Designing a minibinder for a LysR-family helix-turn-helix protein

How can a small protein cover a surface where oily side chains lie among charged groups and exposed backbone? Burying hydrocarbon is usually favorable, but a polar group that loses its water needs a new partner. Here an 81-residue helical minibinder meets that problem on a LysR-family regulatory helix-turn-helix protein from Alphaproteobacteria.

Target sequence: MKLSHRQIEAFRAIIESGSVTAAAELLFLTQPSVSRLLADLEAELGFALFARIGRSLTPTPEADAC

Starting binder: MSEAERERLRAQLTAFQESFREIADILRGGPSPETARFLARNPGVDADDDEEAARAAARRMRRLLLRLIDAIEAEKRAIDA

In silico complex, binder last:
Amino acid sequence: MKLSHRQIEAFRAIIESGSVTAAAELLFLTQPSVSRLLADLEAELGFALFARIGRSLTPTPEADAC
Amino acid sequence: MSEAERERLRAQLTAFQESFREIADILRGGPSPETARFLARNPGVDADDDEEAARAAARRMRRLLLRLIDAIEAEKRAIDA
């Protein structure tokens, strides 16, 4: 397991601020950098902490959103 | 692995556990509306109706963090073996 303080700081900042953008500002990072830190954290843990982006979409009645 | 290296790794894992426990405590105390909404991200559900889902998501996240703390404890015990 190769966790890092930066990964955990990114996670905490998101929980405290409620947004990736605000967390990036608090940490003096870019939004993509914060998202990558979270993805790396989830990879090290072996499970997702947040809803995956591809699964957050609500299907339309036509149901072609897969 | 030397005893100094084991002690350093154990201390690092303990610090991670404490950080995760702090985050779990934030979620237990009722996260801000912004945080609760972020945790429950379900685009197709009304924001006002999402409050119960957001609270459930916060409780689920807290439960996951407590499991993570336990998993890190097992990792620490593996260092000593």

All structures and outcomes here come from computed models of the complex, and none is measured. Every substitution is in the binder, and each mutant is compared with the parent sequence, meaning the best design so far.

What happens on changing phenylalanine 38 to valine in helix 2 and leucine 64 to isoleucine in helix 3?

Prediction: The modelled interface holds about level, and the parent sequence stays. The smaller Val38 keeps target Gly18 and Phe50 but no longer reaches Ile14, and binder Thr35 loses its hydrogen bond to the target's Gly18 backbone. Ile64 rests against target Phe47, as leucine does. These losses seem affordable.

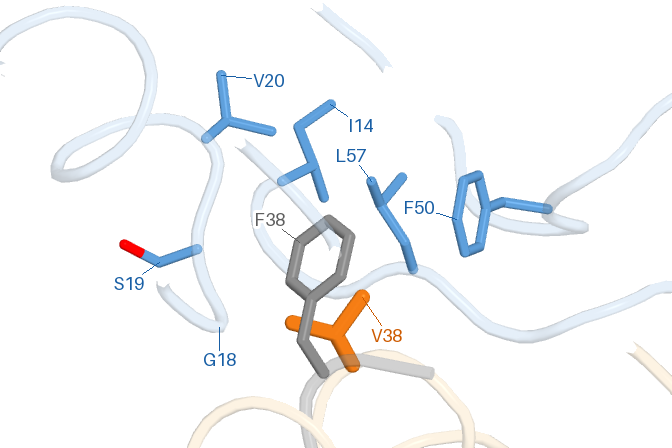
Phenylalanine 38 to valine near target Ile14, Gly18 and Phe50, with the old side chain gray, the new one orange and target residues blue. In every panel, a dashed line is a polar contact in that particular model; the text goes by what most predictions agree on, which may be fewer bonds.

How does the binder fare with serine 19 to leucine and isoleucine 23 to glutamine in helix 1, plus threonine 35 to glutamine in helix 2?

Prediction: The calculation strongly disfavors this mutant and cannot place it reliably on the target. In the parent sequence, Ser19 only grazes target Ile8, Ile23 lies against target Phe11, Arg12 and Ile15, and Thr35 hydrogen-bonds to the target backbone. A polar amide in Ile23's largely oily setting is a plausible cause, though the three effects cannot be separated.

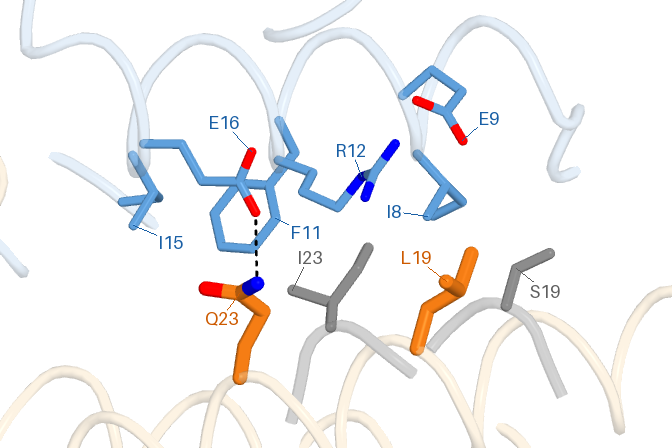
Isoleucine 23 to glutamine and serine 19 to leucine, with target Ile8, Phe11, Arg12 and Ile15.

What follows from proline 43 to valine, in the loop after helix 2, and glutamate 75 to lysine in helix 3?

Prediction: The calculation has no clear preference, so neither is kept. Val43 gives up proline's contact with target Ser56, while Lys75 settles against target Met1. Binder Phe38 gains target Ile53, and binder Asn42 meets target Phe50 and forms a backbone-to-backbone hydrogen bond with target Ala51. New contacts need not add up to a gain.

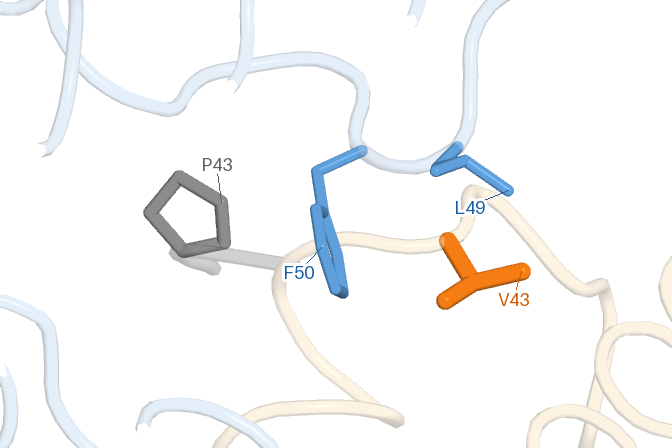
Proline 43 to valine beside target Leu49 and Phe50, with the old binder laid onto the new pose.

What does leucine 64 to aspartate do on its own?

Prediction: The modelled interface is essentially unchanged, and leucine stays. Asp64 still lies against target Phe47, and binder Ile26 picks up target Ile15. Since a short, charged side chain is tolerated, this position is probably partly exposed to water.

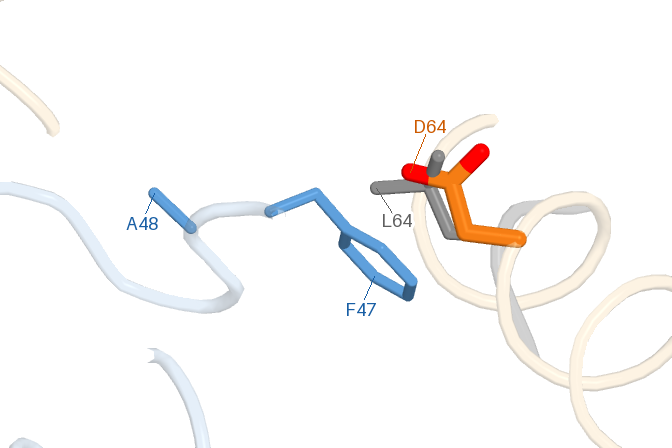
Leucine 64 to aspartate beside target Phe47 and Ala48.

What comes of pairing serine 19 to glutamate with leucine 68 to isoleucine in helix 3?

Prediction: The modelled interface improves, and this mutant becomes the parent sequence. Where serine only brushes target Ile8, the longer Glu19 packs against it and hydrogen-bonds to target His5. Ile68 keeps target Leu45 and adds Phe47, while binder Ile72 gains target Leu3. The polar pairing, the reshaped oily contact or both may be responsible.

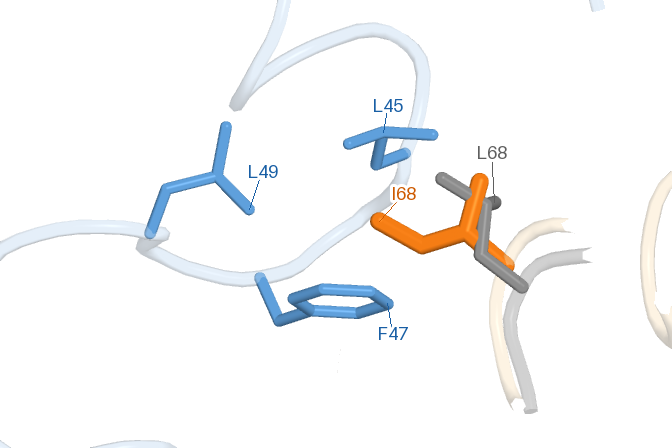
Leucine 68 to isoleucine among target Leu45, Phe47 and Leu49, with the old binder superimposed on the new pose.

Further along helix 3, what is the effect of alanine 71 to methionine?

Prediction: This substitution is favored by the calculation and carried forward. Alanine makes no consistent contact, whereas Met71 reaches target Met1, Leu45 and Phe47. With nothing else changed, the credit belongs here. A long, flexible, nonpolar side chain probably covers oily surface that a methyl group leaves open.

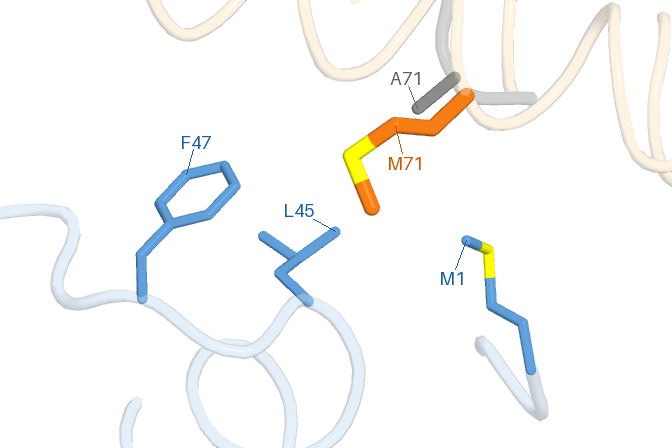
Alanine 71 to methionine with target Met1, Leu45 and Phe47.

How about serine 32 to proline, in the loop before helix 2, with phenylalanine 38 to leucine?

Prediction: The result is close to a tie, and the parent sequence stands. Proline, like serine, only skims target Glu16. Leu38 keeps target Gly18 and Phe50 and trades Ile14 for Leu57. Together with the earlier valine, this suggests that position 38 can do without an aromatic ring.

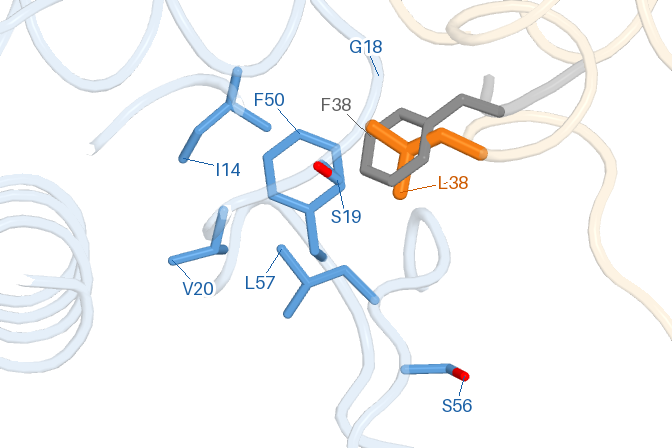
Phenylalanine 38 to leucine near target Ile14, Gly18, Phe50 and Leu57.

What if phenylalanine 20 to tyrosine in helix 1 accompanies leucine 64 to alanine?

Prediction: The modelled interface deteriorates. Tyr20 retains target Ile8 and Phe11, but Ala64 hardly reaches target Phe47. Binder Ile23 loses target Phe11 and binder Ile68 loses target Phe47, although binder Phe38 gains target Val20. A hydroxyl in oily surroundings may unsettle the packing, and the shortened residue 64 may also contribute.

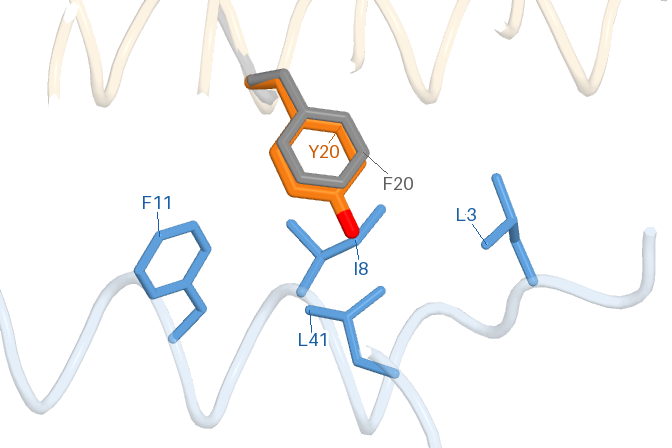
Phenylalanine 20 to tyrosine among target Leu3, Ile8, Phe11 and Leu41.

What results from asparagine 42 to tyrosine in helix 2, with methionine 61 to tryptophan and isoleucine 72 to phenylalanine in helix 3?

Prediction: The trio is disfavored by the calculation. Residue 42 remains at the fringe, Phe72 keeps target Leu3, and Trp61 adds target Leu49, Pro59 and Ala63 to methionine's Phe11 and Phe50. Other contacts appear too, but binder Met71 loses target Met1. The contacts do not clearly explain the decline, though bulky rings may disturb the fit.

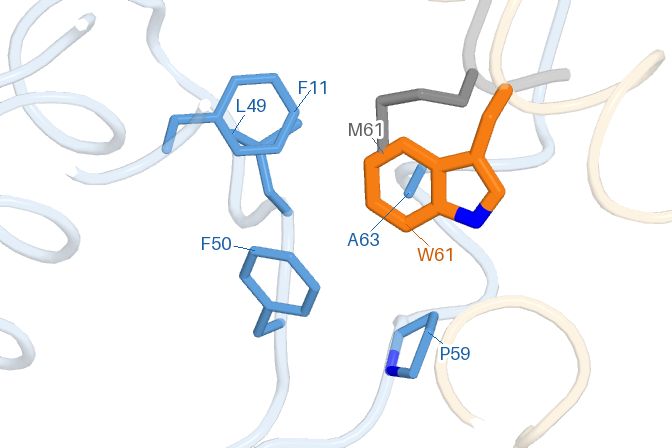
Methionine 61 to tryptophan with target Phe11, Leu49, Phe50, Pro59 and Ala63.

Where do threonine 35 to serine and methionine 71 to tryptophan lead?

Prediction: They give a poorer modelled interface. Ser35 still hydrogen-bonds to the target backbone, with Glu16 replacing Gly18 as a partner, but loses threonine's packing against target Ile15. Trp71 keeps target Leu45 and gives up Met1 and Phe47. A rigid ring may be unable to follow the surface as methionine does.

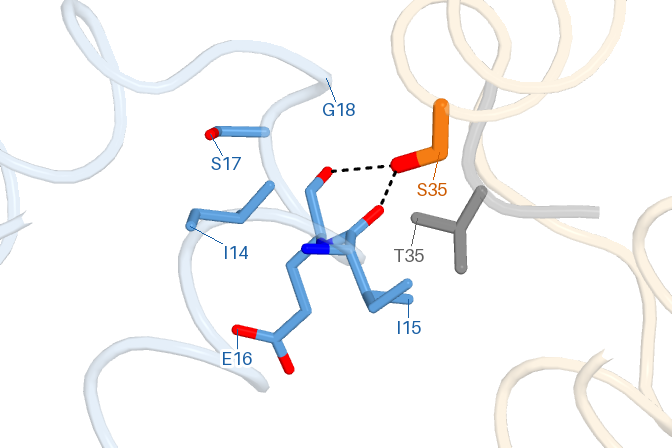
Threonine 35 to serine beside target Ile15, Glu16 and Gly18.

How does the model respond to glutamate 19 to histidine with asparagine 42 to phenylalanine?

Prediction: The calculation disfavors the pair. His19 touches target Ile8 and Glu9 but lacks the hydrogen bond to target His5. Phe42 leans on target Pro59, whereas asparagine grazes target Ala51. Losing the carboxylate's hydrogen bond is a reasonable explanation, but both mutants with a ring at position 42 also fare worse.

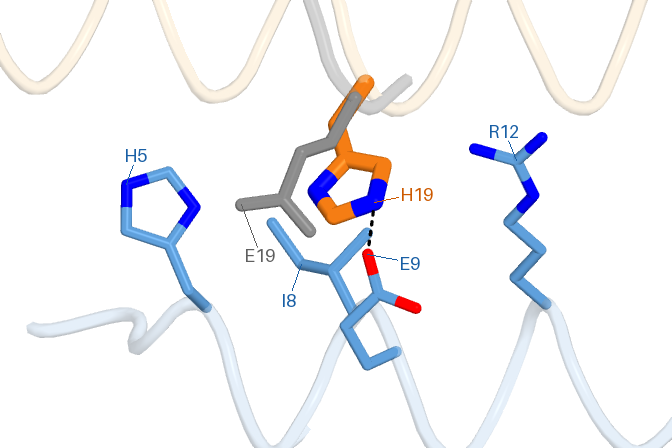
Glutamate 19 to histidine near target His5, Ile8 and Glu9.

What do leucine 64 to valine and glutamate 75 to asparagine bring?

Prediction: The computed outcome scarcely moves, and neither is adopted. Val64 preserves the contact with target Phe47, and Asn75 that with target Met1. Neither position seems demanding, and a negative charge at 75 appears dispensable.

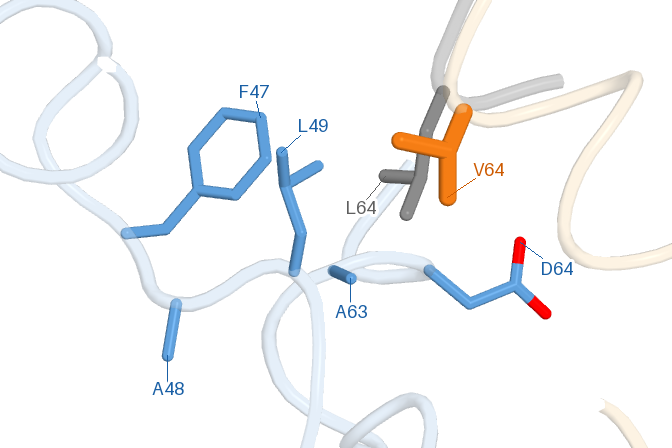
Leucine 64 to valine near target Phe47, Ala48 and Leu49.

What happens when phenylalanine 16 to histidine in helix 1 joins glutamate 34 to arginine in helix 2 and proline 43 to valine?

Prediction: The modelled interface improves, and all three enter the parent sequence. His16 keeps target Leu3, Ser4 and Ile8 while releasing His5. Arg34 rests on target Gly18, which glutamate only brushes. Val43 reaches target Phe50, where proline now has no steady partner, and binder Asn42 gains a backbone hydrogen bond to target Ala51. That bond also appears in the earlier, neutral Val43 mutant, so it may not explain the gain alone.

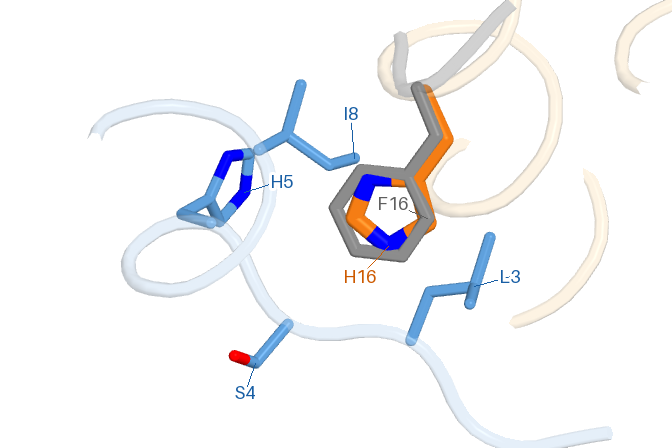
Phenylalanine 16 to histidine with target Leu3, Ser4, His5 and Ile8.

What about glycine 29 to arginine in helix 1, together with leucine 64 to arginine?

Prediction: The calculation favors this mutant, which becomes the parent sequence. Leu64 by now only skirts target Phe47, Ala48 and Leu49, whereas Arg64 hydrogen-bonds to the backbone of that Leu49. Arginine offers reach and hydrogen-bond donors that the other side chains tried here lack. Residue 29 has no consistent target contact in either form, but replacing glycine could steady the helix.

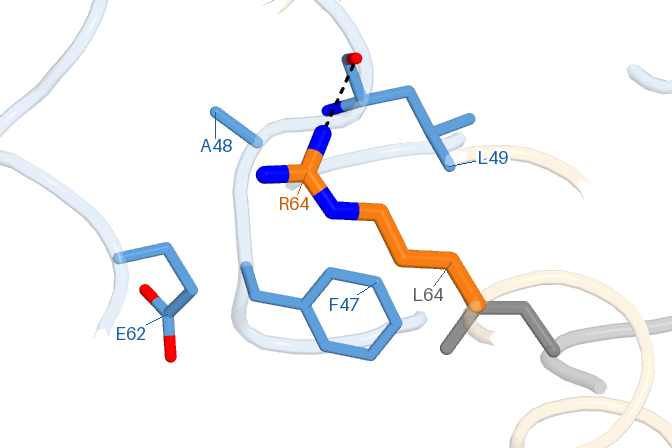
Leucine 64 to arginine beside target Phe47, Ala48, Leu49 and Glu62.

How does phenylalanine 20 to tyrosine fare alongside isoleucine 68 to glutamate?

Prediction: The modelled interface deteriorates sharply, and no trustworthy arrangement of the complex emerges. In the parent sequence, Phe20 sits against target Leu3, Ile8 and Phe11, and Ile68 against target Leu45 and Phe47. These oily patches offer little to a hydroxyl or a carboxylate, so burying either is probably costly.

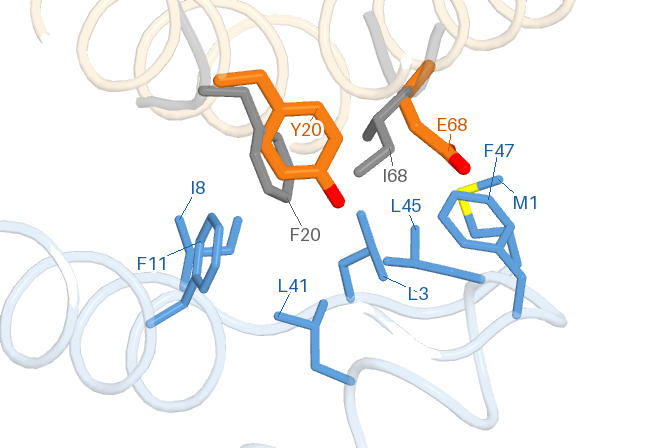
Phenylalanine 20 to tyrosine and isoleucine 68 to glutamate near target Ile8, Phe11, Leu45 and Phe47, with the mutant laid onto the earlier design's pose.

What is the outcome of leucine 27 to glutamate in helix 1 with methionine 71 to alanine?

Prediction: This pair is heavily disfavored by the calculation. Glu27 makes only glancing contact with target Ile15, which leucine covers. Ala71 loses target Phe47 and nearly loses Met1, and binder Met61 parts from target Leu49. Undoing the helpful methionine probably accounts for some of the loss, and a charge beside an oily side chain may add to it.

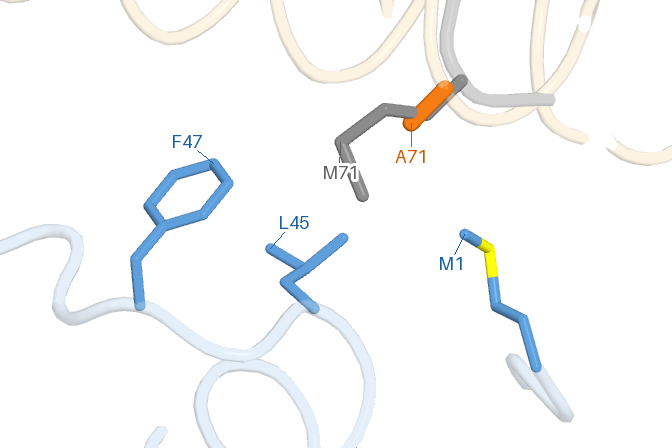
Methionine 71 to alanine with target Met1, Leu45 and Phe47.

What does threonine 35 to alanine do by itself?

Prediction: The calculation rates the two about equally, and threonine stays. Ala35 cannot make threonine's hydrogen bonds to the backbone of target Ile15 and Gly18, and binder Phe20 loses target Leu3. Those bonds may contribute little overall, perhaps because water can satisfy the same backbone groups.

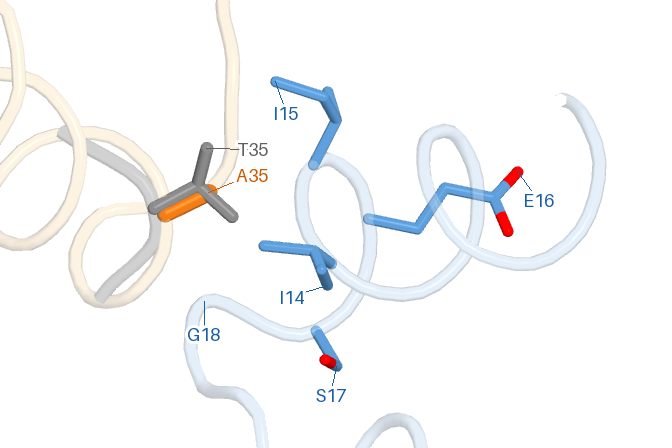
Threonine 35 to alanine beside target Ile15, Glu16 and Gly18.

What follows from leucine 27 to alanine with leucine 65 to tyrosine in helix 3?

Prediction: The modelled interface deteriorates greatly. Ala27 falls short of target Ile15, while Tyr65 keeps leucine's contact with target Phe11. Binder Arg64 gains target Phe47, but binder Met61 loses target Leu49. Both mutants lacking Leu27 do very poorly, which suggests that its packing matters, although the larger, more polar Tyr65 could also be at fault.

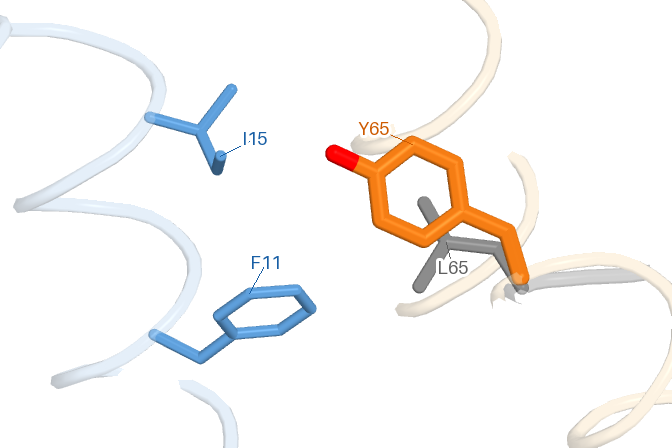
Leucine 65 to tyrosine near target Phe11 and Ile15.

The best design overall is therefore the parent sequence carrying His16, Glu19, Arg29, Arg34, Val43, Arg64, Ile68 and Met71. The calculation favors it far above the starting binder and predicts its interface with confidence.

Final binder: MSEAERERLRAQLTAHQEEFREIADILRRGPSPRTARFLARNVGVDADDDEEAARAAARRMRRRLLRIIDMIEAEKRAIDA

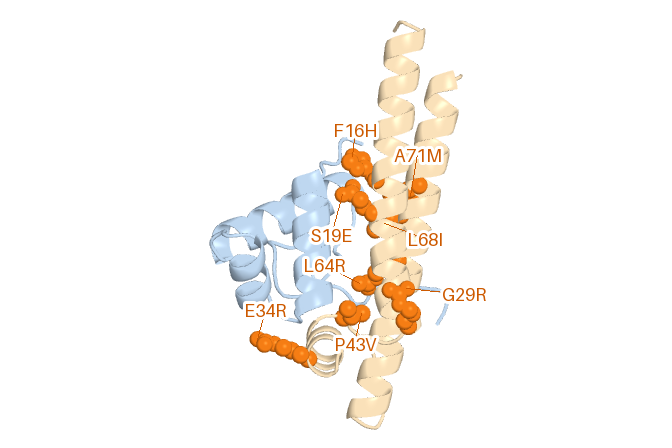
The whole final complex, with the target pale blue, the binder pale orange and side chains that differ from the start as orange spheres.

What, then, does this target want from a binder? The predictions favor a hydrophobic core, with binder Phe20, Ile23 and Leu27 covering target Ile8, Phe11 and Ile15, and binder Met61 and Leu65 also meeting target Phe11. Binder Ile68 and a flexible Met71 extend this cover over target Leu45, Phe47 and Met1. Only the methionine's benefit is shown in isolation. At binder position 38, nonpolar side chains of several sizes serve against target Phe50.

Around that core, the predictions favor polar groups that reach a partner. In the final model, binder Glu19 hydrogen-bonds to target His5, binder Arg34 to target Ser19, and binder His16 and Arg64 to the backbone of target Leu3 and Leu49, respectively. Binder Glu22, never varied, forms a salt bridge with target Arg12. Binder positions 64 and 75 tolerate variety, and Thr35's hydrogen bonds appear optional.

The disfavored mutants put polar groups into the core, shorten Leu27 or Met71, or bring large rings to binder positions 42, 61, 65, 71 or 72. These substitutions come in combinations, so each is a warning and none a firm rule. Overall, the predictions favor closely fitted nonpolar side chains in the middle and hydrogen bonds at the rim.